The starting design is a 119-residue nanobody modelled against 3-hydroxybutyryl-CoA dehydratase from Persicobacter, possibly a single domain of it. Its CDR1 and CDR3 lie along a strand near the target's N-terminus, while CDR2 and part of the framework cover the adjoining surface. All structures and binding effects described here are predictions, and none is measured.

Target sequence: MILKVGDRYEYDFSISQEEVNEFAKITGDTNPVHVDPEFAKTSEFGRTVIHGVFGLSIISRVMGTQWPGEGSLYLGQNIEFKGPMYPGDMYRIELEVKRVIGRLHIAVVETNIRHIETDQLVVKGEAKAMNKKTFVS

Starting design: QVQLVESGGGLVQAGGSLRLSCAASGSIAYVNSQGWYRQAPGKQRELVATIIENGTTAYADSVKGRFTISRDNAKNTVYLQMNSLKPEDTAVYYCRHLVNGKYRSDTYWGQGTQVTVSS

Backbone model:
Amino acid sequence: MILKVGDRYEYDFSISQEEVNEFAKITGDTNPVHVDPEFAKTSEFGRTVIHGVFGLSIISRVMGTQWPGEGSLYLGQNIEFKGPMYPGDMYRIELEVKRVIGRLHIAVVETNIRHIETDQLVVKGEAKAMNKKTFVS
Amino acid sequence: QVQLVESGGGLVQAGGSLRLSCAASGSIAYVNSQGWYRQAPGKQRELVATIIENGTTAYADSVKGRFTISRDNAKNTVYLQMNSLKPEDTAVYYCRHLVNGKYRSDTYWGQGTQVTVSS
């Protein structure tokens, strides 16, 4: 399948507090704002927050396993964290092909995350990816 | 193609209950999320409730504690139990499915079912 400028993909997800704790354990990012509810209660957020890069890892999984999927090489990522993400809340990844350099099989893909209920943009970003099968024109 | 058919709408008095159903026809593989939206005359369509593949749910603040989304995967059917209905719940209710195939994501909408809550 060939992807073109303007093609879009959506993916809805949620991350549990247990998953956040496992991510903290695996990565060593045990900042109490992520894993300690009593500490987070007194923070500017009022509750535990998901590691911003955990959101990026979900984007990476979607792009690598779903769209464009197999054969994708994740070359780079710009990312801005526009707001916190909370365990248990529901979010939508919004991908859009913004540019294709067909001779190089490279695309620039907008990679945003929104809170489903509030429609708040919480992650704004662009990925650069290569896929010899999907980025050809 | 997937077609979504809503049912269970109608006229009900304030404080009453209705149960909406959304049956999917056709083969549904890779359903990522399923949800209910509503639109009152002159207003934008808004989220009511959604459920994702692992069973996690989300609700609009205006319906929390009164509405419950559920599903029966064997029947390809999603439900919205609406309790303690208020006149402001009056709207056309739409079922939405997000289906993530290997090469595309597709959003399917039902035709809508009218819910009218009288005072």

Numbering is sequential along each chain and follows no antibody scheme. The binder's Asn100 and Ser105 hydrogen-bond to the backbone of target Glu10, with which binder Arg96 forms a salt bridge. Further along the strand, binder Asn32 and Ser33 hold target Asp12, and binder Glu53 bonds to target Tyr11. CDR2 gathers around target Met90, and framework Leu47 rests against target Ile116 and Glu117. Each variant is built on the best design so far, called the reference, and compared with it. Replacements are always in the binder.

The first variant has glutamine in place of Asn32 and leucine in place of Ile52. Asn32, in CDR1, lies against target Tyr11 and Asp12 and bonds to the latter's backbone; Ile52, in CDR2, contacts target Asp12, Phe13 and Met90. The pair is predicted to leave the binder holding the target more tightly, and both are carried forward. The new residues keep the same partners, while binder Gly101 loses a backbone hydrogen bond to target Tyr9, so the contacts do not explain the gain.

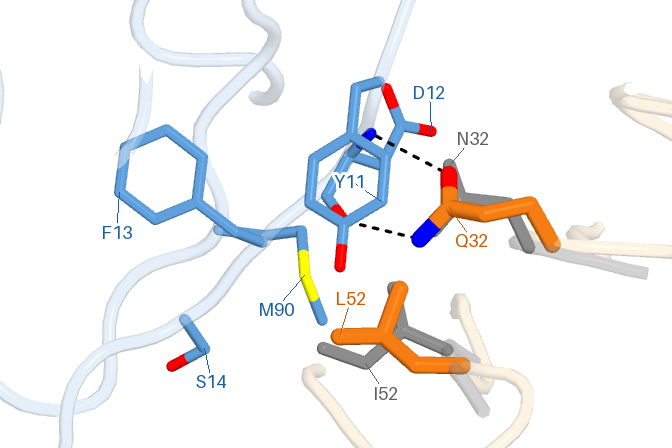
Leucine in place of Ile52 and glutamine in place of Asn32, with old side chains gray, new ones orange and target residues, including Tyr11, Asp12, Phe13 and Met90, blue. Dashes in these pictures mark polar contacts in a single prediction; the text counts only contacts that most of the models share.

Next come asparagine in place of Thr50 and proline in place of Leu52. Both old CDR2 residues touch target Met90, and the leucine also reaches target Asp12 and Phe13. Of the two designs, the better predicted binder is by far the reference. The new residues still meet Met90, but proline gives up the other two partners. That lost packing, or proline's constraint on the backbone, may be responsible, though the asparagine could contribute.

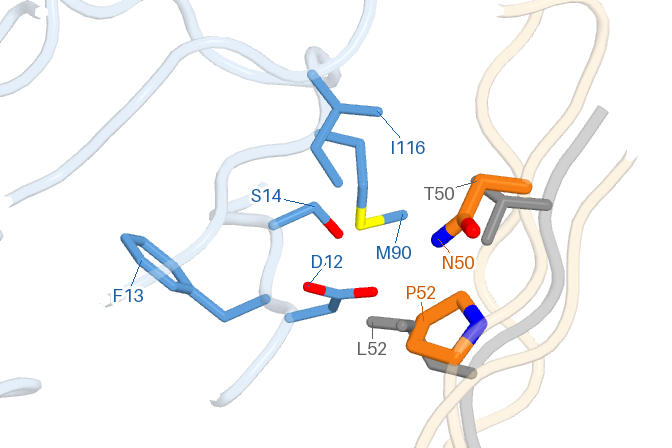
Proline in place of Leu52 and asparagine in place of Thr50, near target Asp12, Phe13 and Met90.

In CDR3, one variant puts arginine in place of Ser105 and alanine in place of Thr107. The serine sits against target Tyr9 and bonds to the backbone of target Glu10, a residue the threonine only grazes. The computed result is a large loss in affinity. No reliable bound arrangement emerges, so there are no new contacts to inspect. Arginine may be unable to reproduce the close hydrogen bond that a small serine makes to the strand.

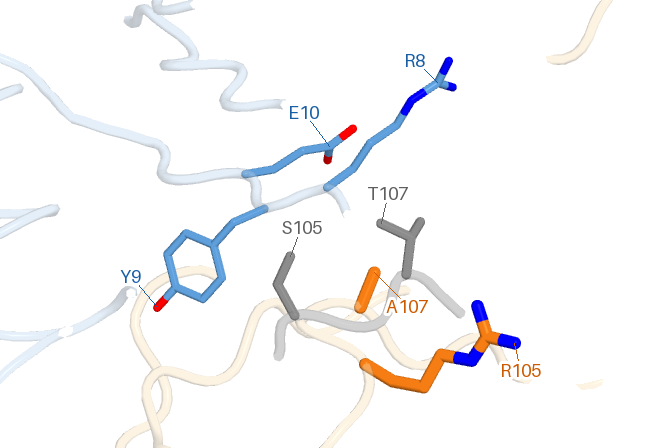
Arginine in place of Ser105 and alanine in place of Thr107, with target Arg8, Tyr9 and Glu10.

Glycine in place of Ala58, which touches target Met90 from CDR2, is paired with tyrosine in place of Gly101, which brushes target Tyr9 from CDR3. Against the target, this form is predicted to perform better than the reference, and it takes over that role. Gly58 has only faint contact with Met90, and Tyr101, despite its ring, still just skims Tyr9. The contacts offer no explanation, and neither replacement can be credited alone.

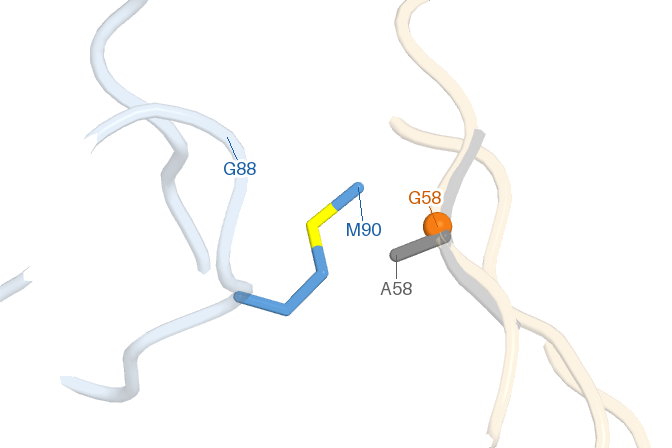
Glycine in place of Ala58, beside target Gly88 and Met90.

Another CDR3 variant has phenylalanine in place of Leu98 and isoleucine in place of Asn100. In the reference, the leucine rests on target Glu10, while the asparagine lies against target Tyr9 and hydrogen-bonds both to it and to the Glu10 backbone. Predicted binding after these replacements is much weaker, and the binder cannot be placed with confidence. Isoleucine has no side-chain amide for hydrogen bonding, and phenylalanine may crowd the strand; either could account for the loss.

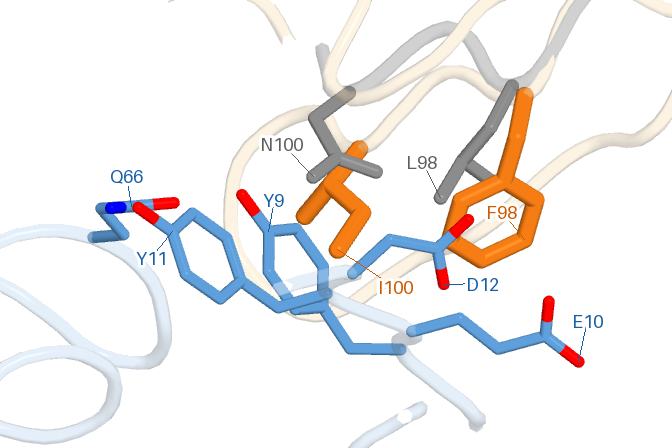
Isoleucine in place of Asn100 and phenylalanine in place of Leu98, laid onto the earlier design's pose beside target Tyr9 to Asp12.

Valine in place of Thr57 comes with isoleucine in place of Arg104. Both old residues are peripheral, the threonine just reaching target Met90 and the arginine skirting target Arg8, Tyr9 and Trp67. The binder is expected to hold the target about as tightly as before, so the reference stays. Val57 grazes Met90, Ile104 grazes target Met1 and Tyr9, and binder Tyr103 picks up target Pro68. Such light contact probably explains why these two positions tolerate a change of chemistry.

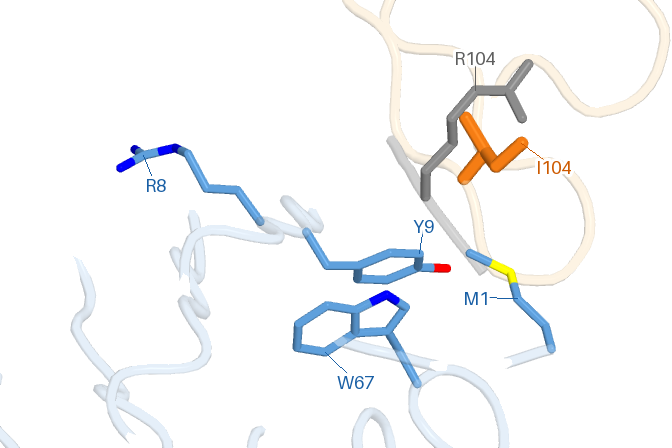
Isoleucine in place of Arg104, with target Met1, Arg8, Tyr9 and Trp67.

The following variant has tyrosine in place of Arg96 and serine in place of Asn100. In the reference, Arg96 forms salt bridges with target Glu10 and Asp12, though it also lies near the like charge of target Arg92; Asn100 bonds to target Tyr9 and the Glu10 backbone. Between variant and reference, the prediction strongly favors the reference. Tyr96 makes no salt bridges and scarcely reaches Asp12 and Arg92, while Ser100 keeps only the bond to Tyr9. Losing charge pairing and a backbone bond together is the likely cost.

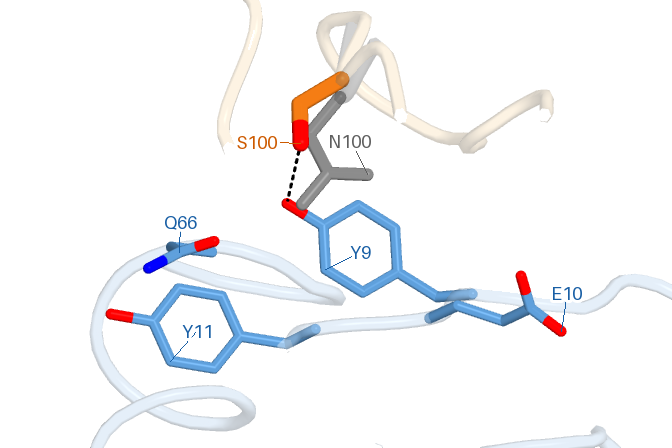
Serine in place of Asn100, with target Tyr9, Glu10, Tyr11 and Gln66.

Asparagine returns in place of Gln32, alongside glycine in place of Tyr103 in CDR3. The glutamine contacts target Tyr11 and Asp12; the tyrosine leans on target Met1 and Leu3 and bonds through its backbone to target Trp67. The calculation shows essentially no change in affinity, and the variant is not kept. Asn32 makes the same contacts as glutamine, and Gly103 retains the bond to Trp67. The ring therefore seems dispensable, although the two replacements could be offsetting each other.

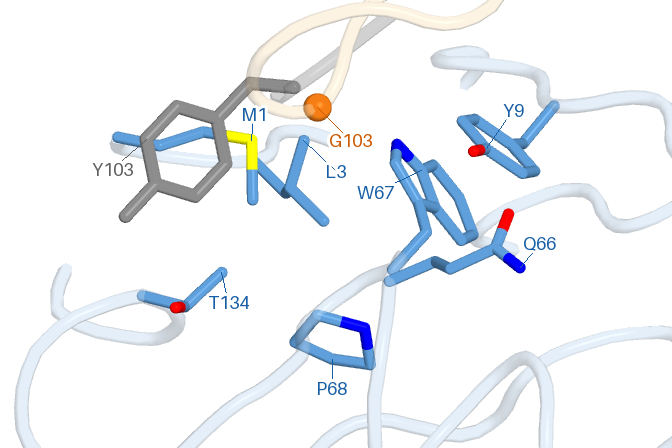
Glycine in place of Tyr103, among target Met1, Leu3, Trp67 and Pro68.

Valine in place of Thr57 appears again, now with aspartate in place of Ser105. The threonine is at the fringe of target Met90, whereas the serine fits against target Tyr9 and Glu10 and bonds to the latter's backbone. This form performs far worse than the reference in the prediction, with no dependable pose. Since Val57 was tolerated earlier, suspicion falls on the aspartate, which lacks serine's hydroxyl donor and would bring a negative charge close to Glu10.

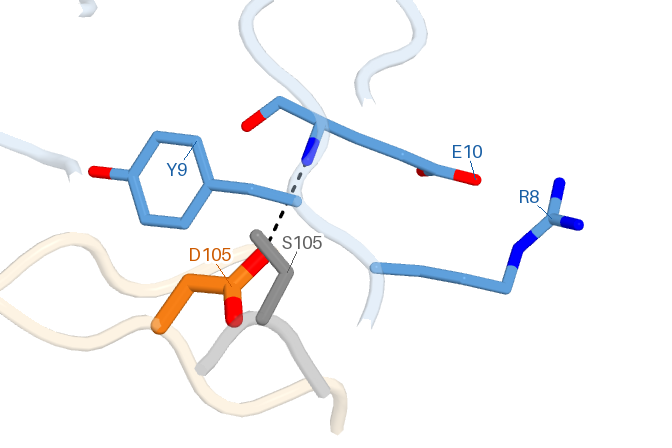
Aspartate in place of Ser105, with target Arg8, Tyr9 and Glu10.

Arginine in place of Ser33 is combined with glycine in place of Tyr59. The CDR1 serine touches and hydrogen-bonds to target Asp12, while the CDR2 tyrosine has only glancing contact with target Glu117. Modelled binding afterwards is much weaker, and no convincing complex forms. Arginine suits Asp12 in charge but may be too long for the space, and removing the tyrosine could unsettle the binder's own fold.

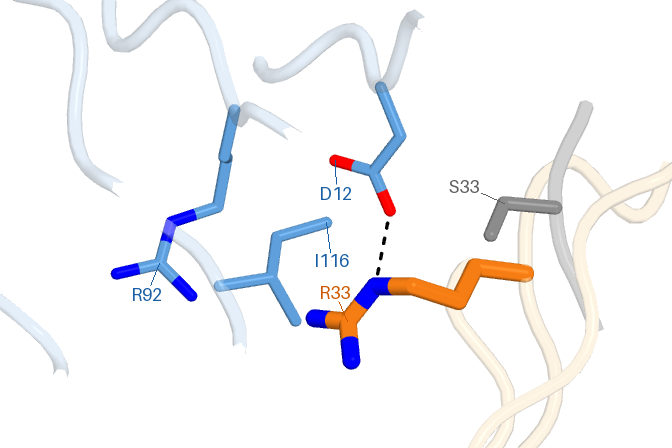
Arginine in place of Ser33, with target Asp12, Arg92 and Ile116.

Glycine in place of Tyr103 is then tried with arginine in place of Thr56. The tyrosine contacts target Met1, Leu3 and Trp67, and the CDR2 threonine hardly reaches target Ser14 and Met90. These replacements are predicted to leave the binder attached more tightly, and both enter the reference. Arg56 hydrogen-bonds to the Ser14 backbone and forms a salt bridge with Glu19 on a target helix, while Gly103 keeps its backbone bond to Trp67. The arginine's reach and charge are a plausible source of the gain, since the earlier Gly103 variant was neutral, but it is not tested alone.

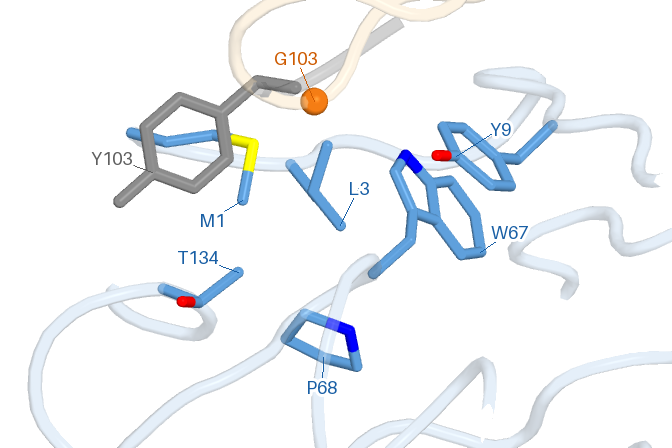
Glycine in place of Tyr103, shown with target Met1, Leu3, Tyr9 and Trp67.

Proline in place of Leu98 and alanine in place of Thr107 alter two neighbors of target Glu10, the leucine in firm contact and the threonine marginal. Of the two designs, the reference is the better computed binder by a wide margin. The new residues touch Glu10 much as before, but binder Gln32 loses target Tyr11 and Asp12, including its backbone bond, and bonds to target Tyr9 instead. Proline may distort CDR3 enough to shift how CDR1 meets the strand.

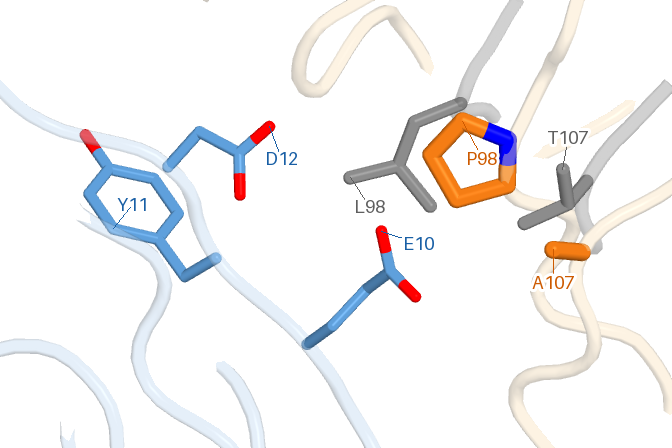
Proline in place of Leu98 and alanine in place of Thr107, with target Glu10, Tyr11 and Asp12.

Glutamine in place of Leu52 accompanies lysine in place of Gly103. The leucine covers target Asp12, Phe13 and Met90, and the glycine offers only its backbone bond to target Trp67. The predicted outcome is a loss in affinity. Gln52 bonds to the Asp12 backbone and still meets Phe13 and Met90, while Lys103 keeps Trp67, adds target Met1 and Pro68, and bonds to the Pro68 backbone. Binder Thr50, however, loses Met90. The added bonds may not repay the cost of putting a polar amide on a hydrophobic patch.

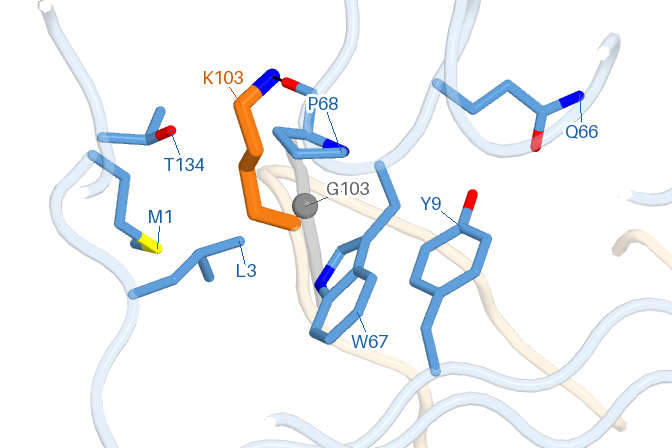
Lysine in place of Gly103, with target Met1, Trp67 and Pro68.

Valine in place of Arg56 is paired with glycine in place of Ser105. The arginine engages target Ser14 and Glu19, and the serine engages target Tyr9 and the Glu10 backbone. Against the target, this form is expected to fare far worse than the reference. Val56 touches only target Met90, Gly105 merely brushes target Arg8 and Tyr9, and binder Glu53 loses its bond to target Tyr11. Giving up polar anchors in two loops at once probably explains the size of the drop.

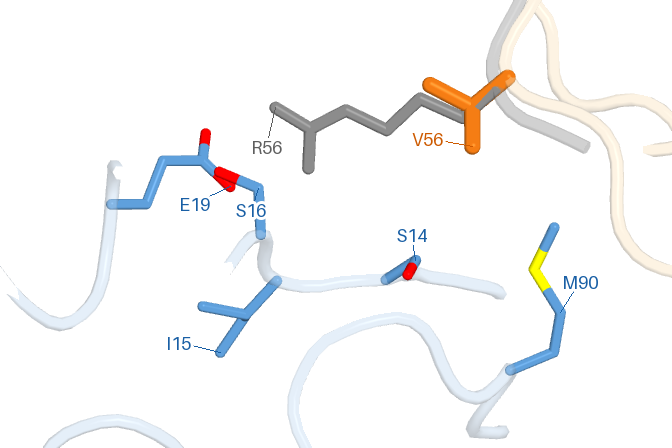
Valine in place of Arg56, with target Ser14, Glu19 and Met90.

Glutamate in place of Leu98 and lysine in place of Ser105 introduce charges where both old residues meet target Glu10 and the serine also touches target Tyr9. Computed binding after this pair is much weaker, and the binder's position is uncertain. Glutamate may be repelled by the acidic strand, and lysine, like the other residues tried at position 105, probably cannot mimic serine's short hydrogen bond.

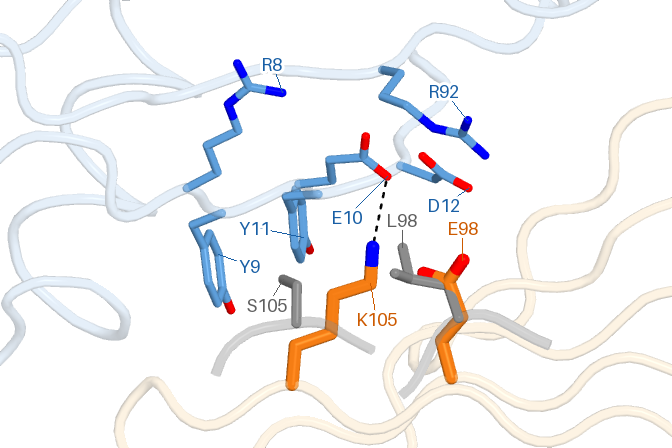
Lysine in place of Ser105 and glutamate in place of Leu98, along target Arg8 to Asp12.

Threonine in place of Ser33, which bonds to target Asp12, comes with valine in place of Leu98, which rests on target Glu10. The pair is predicted to leave the binder holding the target less tightly. Both new residues preserve those contacts, and binder Tyr37 gains a hydrogen bond to target Arg92, but binder Arg96 loses its salt bridge to Asp12. Both side chains branch next to the backbone, and either might disturb that nearby charge pair.

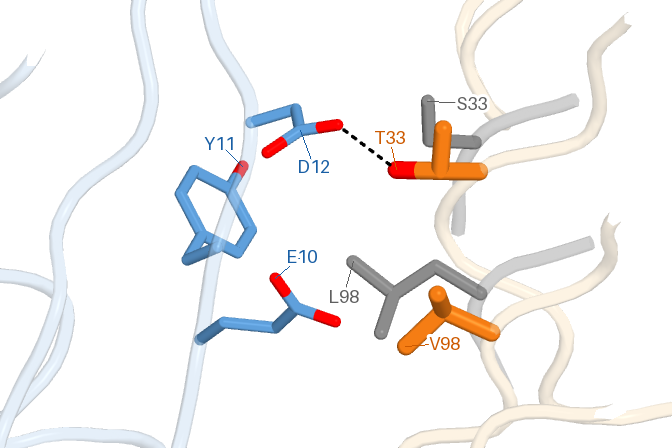
Threonine in place of Ser33 and valine in place of Leu98, with target Glu10, Tyr11 and Asp12.

The best design overall is the reference carrying Gln32, Leu52, Arg56, Gly58, Tyr101 and Gly103. It is predicted to bind far better than the starting design, and its interface is modelled with confidence.

Final design: QVQLVESGGGLVQAGGSLRLSCAASGSIAYVQSQGWYRQAPGKQRELVATILENGRTGYADSVKGRFTISRDNAKNTVYLQMNSLKPEDTAVYYCRHLVNYKGRSDTYWGQGTQVTVSS

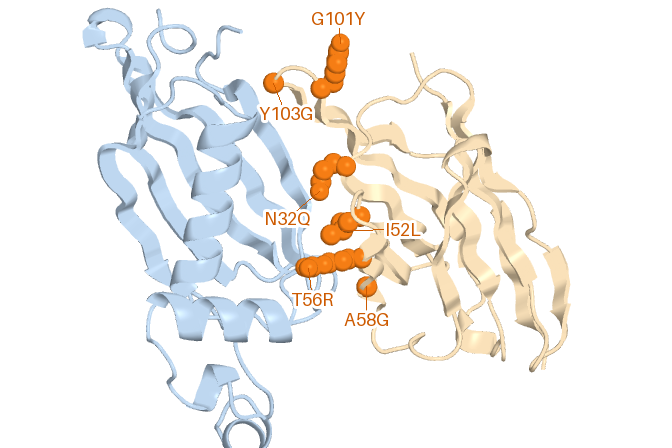
The whole final complex, with the target pale blue, the binder pale orange and side chains that differ from the start as orange spheres.

The predictions favor a binder that follows the target strand from Tyr9 to Asp12 with closely fitting polar groups. That means the binder's Ser105 and Asn100 for the target Glu10 backbone, serine at 33 and an amide at 32 for target Asp12, arginine at 96 for both acids, and leucine at 98 alongside. In CDR2 they favor a hydrophobic leucine at 52 over target Phe13 and Met90, supported by binder Thr50, and a long, positive side chain at 56 reaching target Glu19. Binder positions 57 and 104 appear tolerant, and position 103 seems to need only its backbone.

The predictions disfavor proline at binder positions 52 and 98, a polar residue at 52, added bulk at 33, loss of the arginines at 56 and 96, and every replacement tried at 98, 100 and 105. Because all replacements come in pairs, these preferences are inferences, best supported at 98 and 105, where predicted losses recur with different partners.